# Editing a nanobody against a Chloroflexota ubiquitin-like protein

The surface covered by this nanobody combined a patch of hydrophobic side chains on β-strands, an exposed strand edge with backbone groups available for hydrogen bonding, and neighboring loops, with a few basic residues nearby. It belonged to a ubiquitin-like domain-containing protein from Chloroflexota.

Target sequence: MTVKLVYRGKEYDVQEGMTVRDAIKKVGLQPETILAVHGGKLLTDDTILKSDMKTIKLVAVISGGSPLPCSRSLRTGEGWGEGVQ

Starting nanobody: EVQLLESGGGEVQPGGSLRLSCAASGFVSDNDWDSWYRQAPGKQREWVSVIYSDGGTDYAESVKGRFTISRDNAKNTLYLQMSSLRAEDTAVYYCARYVFLSEDGASISWGQGTLVTVKP

All structures were predicted, and every judgment about binding came from scoring their interfaces, without any measurement.

In the starting design, binder Trp33 in CDR1 lay against target Val37, Gly40, Lys41 and Leu42. Binder Tyr52 in CDR2 met the same loop, and framework Trp47 and Trp110 touched target Thr44 and Ser66, respectively. CDR3 covered target Leu35 and ran along the strand from Lys57 to Ser63.

Each variant was made from and compared with the reference, meaning the best design up to that point.

## I108P

The CDR3 edit I108P was predicted to be deleterious. Binder Ile108 had rested against target Val61 and formed a backbone hydrogen bond with Ser63, whereas the variant could not be placed reliably. Proline lacks an amide hydrogen and restricts the backbone, so it probably suited strand pairing poorly.

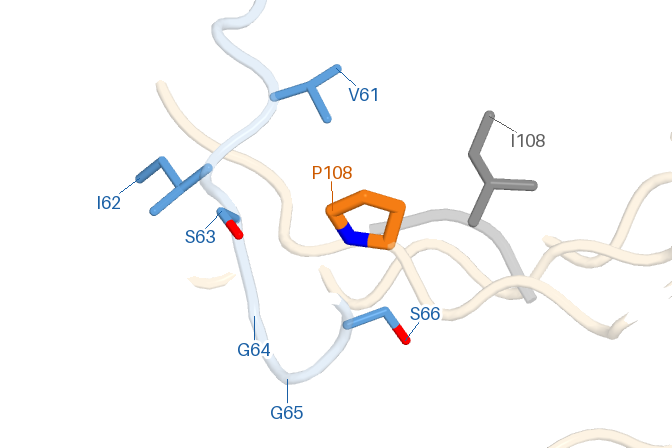
I108P, with the old side chain in gray, the new one in orange and target residues Val61 to Ser66 in blue. Dashes in these pictures mark polar contacts in a single prediction; only those that persist from model to model count as bonds in the text.

## D104S and I108K

Together, the CDR3 edits D104S and I108K were predicted to be neutral, and neither was kept. Binder Ser104 lost the aspartate's salt bridge to target Lys57 but retained contact with Arg8 and the backbone bond to Ala60. Binder Lys108 still touched target Val61, while its backbone bond moved from Ser63 to Gly64. In the shifted pose, binder Trp33 reached target Leu35 and binder Val50 reached target Leu42, so gains may have offset losses.

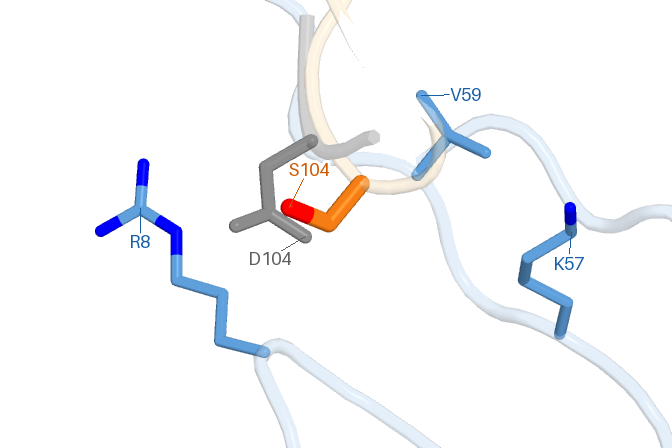
D104S beside target Arg8, Lys57 and Val59.

## Y52D

Y52D, in CDR2, was expected to hurt greatly. Binder Tyr52 had lain against target Lys41 and hydrogen-bonded to the backbone of Leu42. With aspartate, no dependable pose emerged. Although an acid might seem a good partner for lysine, this short side chain probably replaced neither the ring's packing nor the hydroxyl's reach.

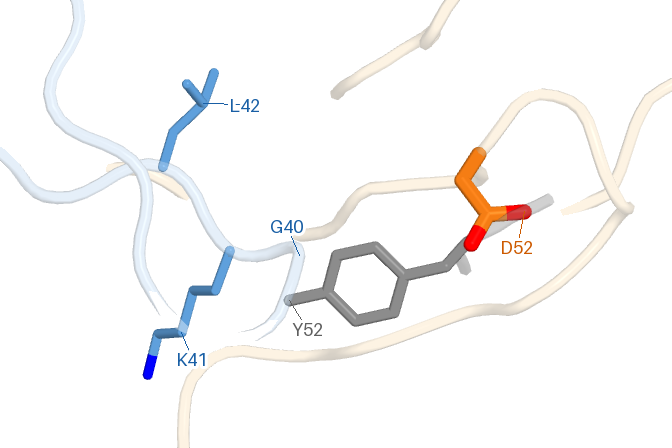
Y52D beside target Gly40, Lys41 and Leu42.

## I108L

I108L was computed to be favorable and became the reference. Binder Leu108 kept the contact with target Val61, but its backbone now bonded to Ile62 and Gly64 in place of Ser63. The pose shifted, and binder Trp33 gained target Leu35. Leucine branches farther from the backbone than isoleucine, which may have let the two strands pair more comfortably.

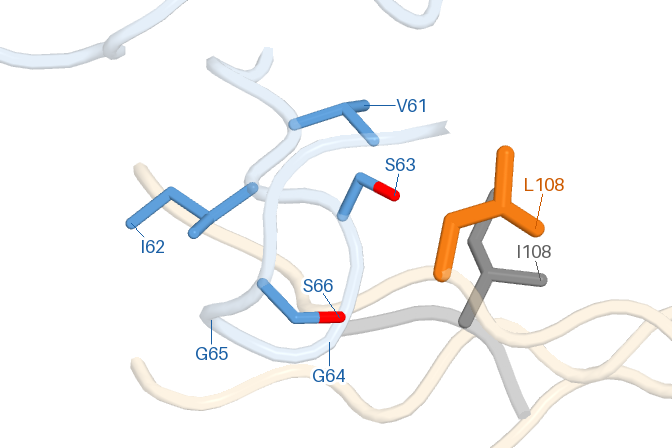
I108L along target residues Val61 to Ser66.

## L108H

At the same position, L108H was expected to hurt. Histidine preserved the packing against target Val61 and both backbone bonds, and binder Tyr98 also reached Val61 as the pose moved. The contacts therefore did not explain the decline, though a polar ring may have matched valine less well than leucine did.

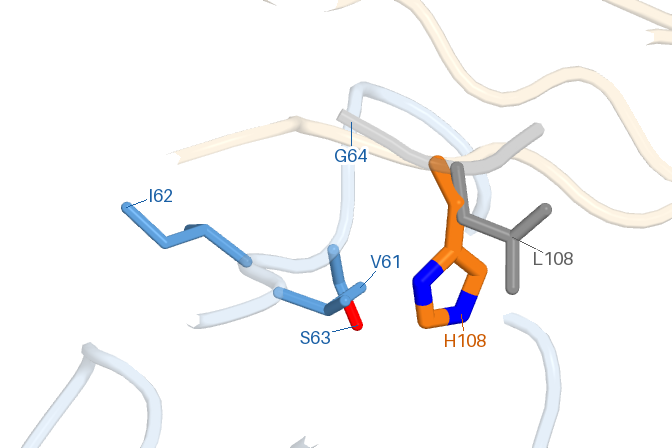
L108H beside target Val61, Ile62, Ser63 and Gly64.

## Y98R

The CDR3 edit Y98R was predicted to be strongly deleterious. Binder Tyr98 had covered target Leu35, and the arginine variant had no trustworthy placement. A flexible, charged side chain was probably a poor substitute for an aromatic ring on this hydrophobic patch.

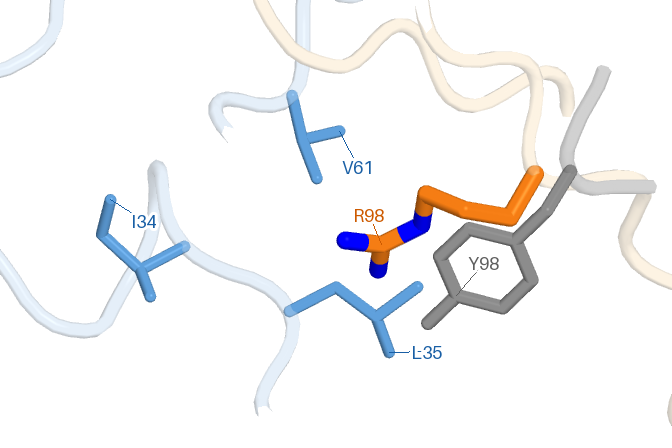
Y98R laid onto the earlier design's pose, near target Ile34, Leu35 and Val61.

## Y52A and E103L

Combining Y52A in CDR2 with E103L in CDR3 was computed to be highly unfavorable. Binder Tyr52 had engaged target Lys41 and Leu42, while binder Glu103 had held target Lys57 through a salt bridge and a hydrogen bond from its own backbone. With both the ring and the charge removed, the pose became uncertain, and the two effects could not be separated.

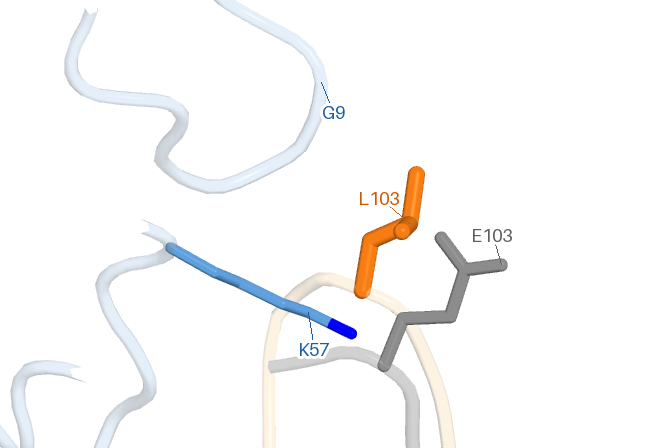
E103L near target Gly9 and Lys57.

## S107T

S107T, in CDR3, was predicted to be neutral and was not retained. Binder Ser107 had only grazed target Ile62 and Gly64, and threonine brushed Ile62 alone in a shifted pose. The added methyl group apparently found little to do.

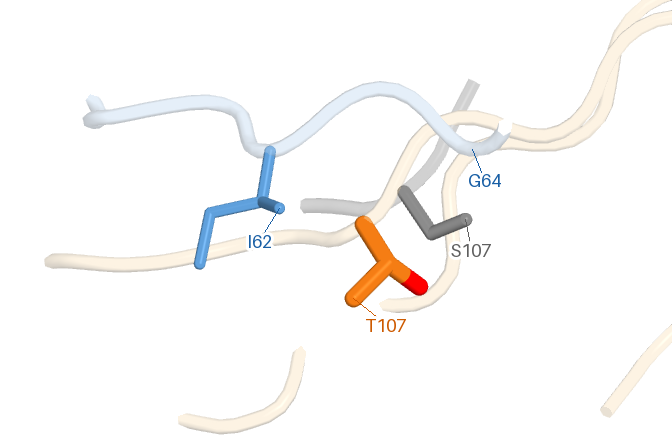
S107T beside target Ile62 and Gly64.

## Y52F

Y52F was expected to hurt severely. Phenylalanine kept the ring that had lain against target Lys41 and Leu42, yet the variant could not be positioned with confidence. Because only the hydroxyl was removed, the result suggested that its hydrogen bond to the Leu42 backbone was an important anchor.

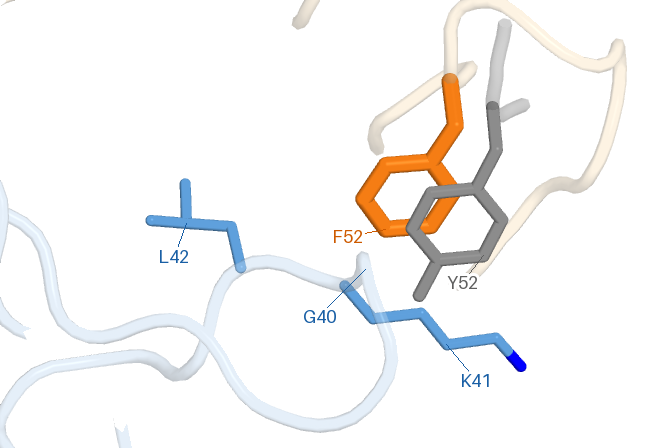
Y52F next to target Gly40, Lys41 and Leu42.

## A106S and L108H

The CDR3 pair A106S and L108H was predicted to be strongly deleterious. The backbone of binder Ala106 had bonded to target Ala60 and Ile62, and binder Leu108 had continued that pairing while covering target Val61. No reliable pose remained. L108H alone had cost less, so serine probably added to the damage, at least alongside histidine.

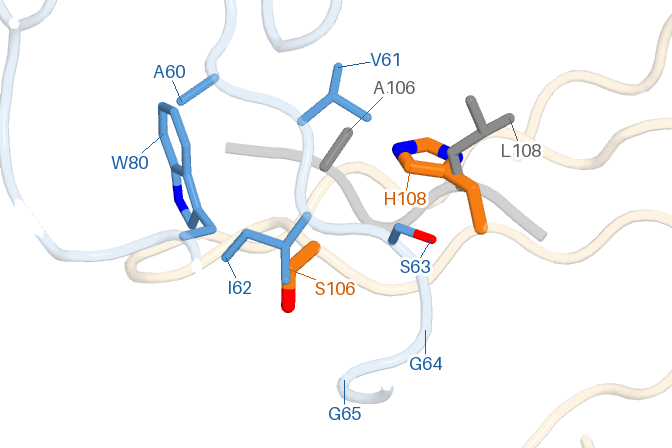
A106S and L108H laid onto the earlier design's pose, near target Ala60 to Gly65 and Trp80.

## Y52T and Y98F

Y52T with Y98F was computed to be very unfavorable. Binder Tyr52 had held target Lys41 and Leu42, and binder Tyr98 had covered target Leu35, but the variant's placement was unresolved. Given the other edits at position 52, losing that tyrosine may have been enough. The effect of Y98F alone remained unknown.

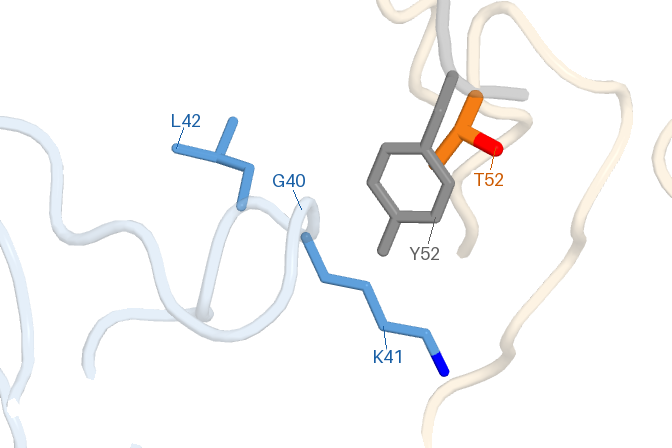
Y52T near target Gly40, Lys41 and Leu42.

## Y52L

The single edit Y52L was predicted to be highly deleterious. No convincing pose replaced the tyrosine's contacts with target Lys41 and Leu42. Leucine offered hydrophobic bulk without a side-chain hydrogen bond, and as with phenylalanine, that appeared insufficient.

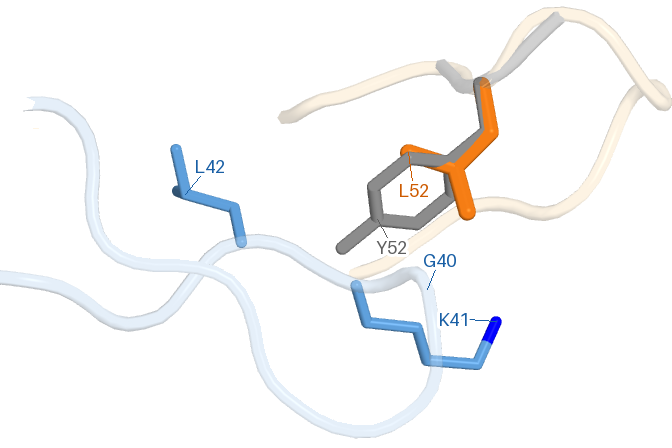
Y52L laid onto the earlier design's pose, beside target Gly40, Lys41 and Leu42.

## D32R and V99I

D32R in CDR1 and V99I in CDR3 were together expected to help, and both joined I108L in the reference. Neither position touched the target consistently before or after, so the contacts offered no explanation. An indirect effect on loop shape or charge was possible, but neither edit could be credited individually.

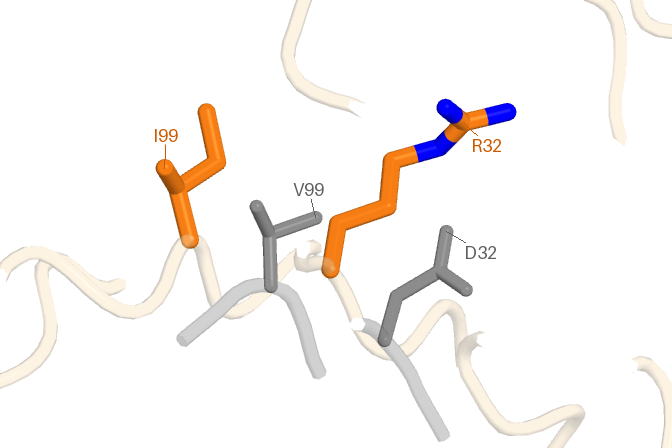
D32R and V99I, with no target residue close enough to be drawn.

## V28T and S107Y

The variant carrying V28T in CDR1 and S107Y in CDR3 was predicted to be neutral, leaving the reference unchanged. Binder position 28 made no lasting target contact with either residue. Binder Tyr107 lay against target Ile62 and Gly64, where serine had only skimmed Ile62, and in the altered pose binder Asp104 formed a salt bridge with target Lys57. These added contacts brought no clear net gain.

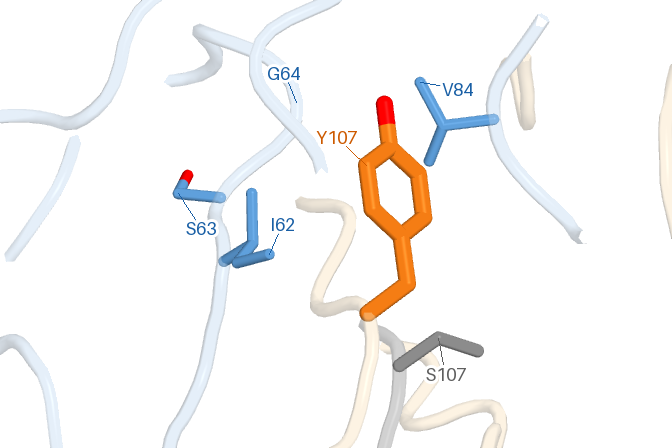
S107Y near target Ile62, Ser63, Gly64 and Val84.

## G105V

G105V, in CDR3, was predicted to be strongly beneficial and was carried forward. Binder Gly105 had scarcely reached target Val59 and Ala60, whereas valine packed against Ile62. As the pose adjusted, binder Glu1 met target Gly65, and binder Val2 formed a backbone bond with target Gly64. Target Lys57 gained a salt bridge to binder Asp104 and lost its hydrogen bond to the backbone of binder Glu103.

Valine adds hydrophobic surface and favors an extended backbone, so it may have both covered target Ile62 and steadied the pairing segment of CDR3.

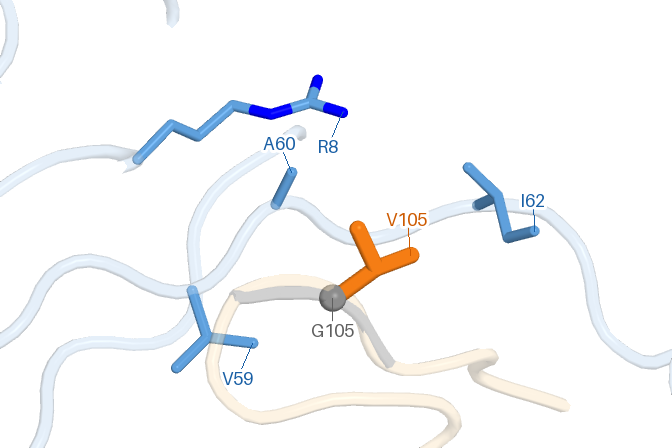
G105V with the old binder laid onto the new pose, near target Arg8, Val59, Ala60 and Ile62.

## G26E

In CDR1, G26E was expected to make little difference and was not kept. Neither glycine nor glutamate held a steady target contact. The backbone bond between binder Val2 and target Gly64 disappeared, which suggested that this bond was dispensable.

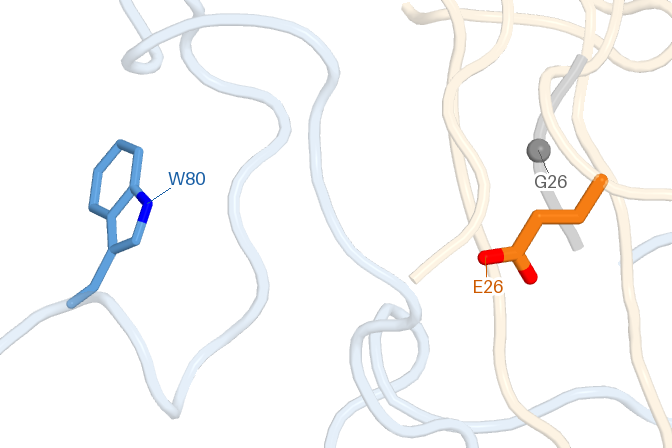
G26E with target Trp80.

## F100D

The CDR3 edit F100D was computed to be strongly unfavorable. Binder Phe100 had spanned target Leu35 and Val59, while aspartate made no persistent contact. The pose moved, and binder Val2 and Ser109 lost their hydrogen bonds to target Gly64. The salt bridge with target Lys57 passed from binder Asp104 to Glu103. A small charged group probably left the hydrophobic patch uncovered and unsettled the neighboring interface.

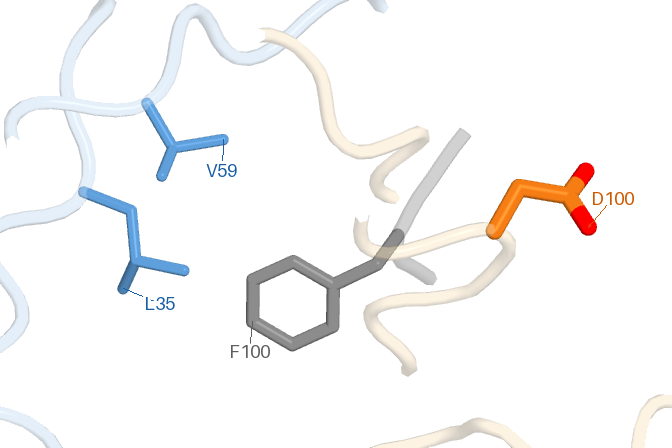
F100D beside target Leu35 and Val59.

## The final design

The best design carried D32R, V99I, G105V and I108L. It was computed to be far more favorable than the start, and its interface was predicted with confidence.

Final nanobody: EVQLLESGGGEVQPGGSLRLSCAASGFVSDNRWDSWYRQAPGKQREWVSVIYSDGGTDYAESVKGRFTISRDNAKNTLYLQMSSLRAEDTAVYYCARYIFLSEDVASLSWGQGTLVTVKP

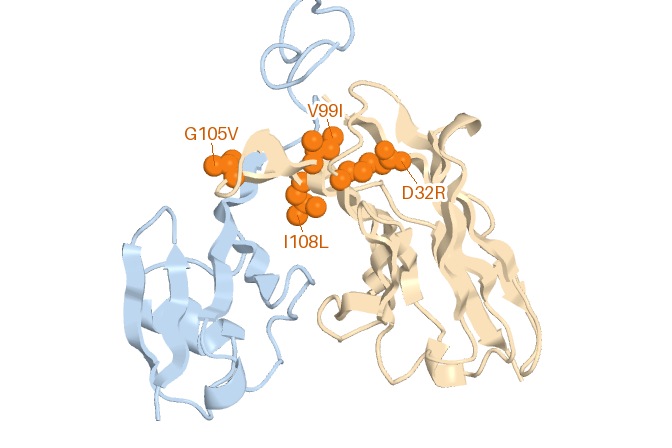
The whole final complex, with the target in pale blue, the binder in pale orange and the side chains that differ from the start as orange spheres.

## What the predictions favored

Along the target strand from Ala60 to Gly64, the predictions favored backbone pairing through binder Asp104, Ala106 and Leu108, supported by aliphatic side chains: valine at 105 against target Ile62 and leucine at 108 against target Val61. Proline and histidine at 108 were edits to avoid, the latter especially with serine at 106.

On the hydrophobic patch at target Leu35 and Val59, they favored the aromatic binder residues Tyr98 and Phe100 over the charged replacements tried. At target Lys41 and Leu42, binder position 52 called for tyrosine, apparently including its hydroxyl, since even phenylalanine was strongly disfavored. Binder Trp33 and Trp47 also packed in this region, though neither was varied.

Binder positions 26, 28 and 107 tolerated the edits tried without clear benefit, and Arg32 with Ile99 was favored as a pair for reasons the contacts did not reveal. Overall, the predictions favored a binder that kept its tyrosine anchor, covered the hydrophobic patch with aromatic rings and paired CDR3 along the exposed strand.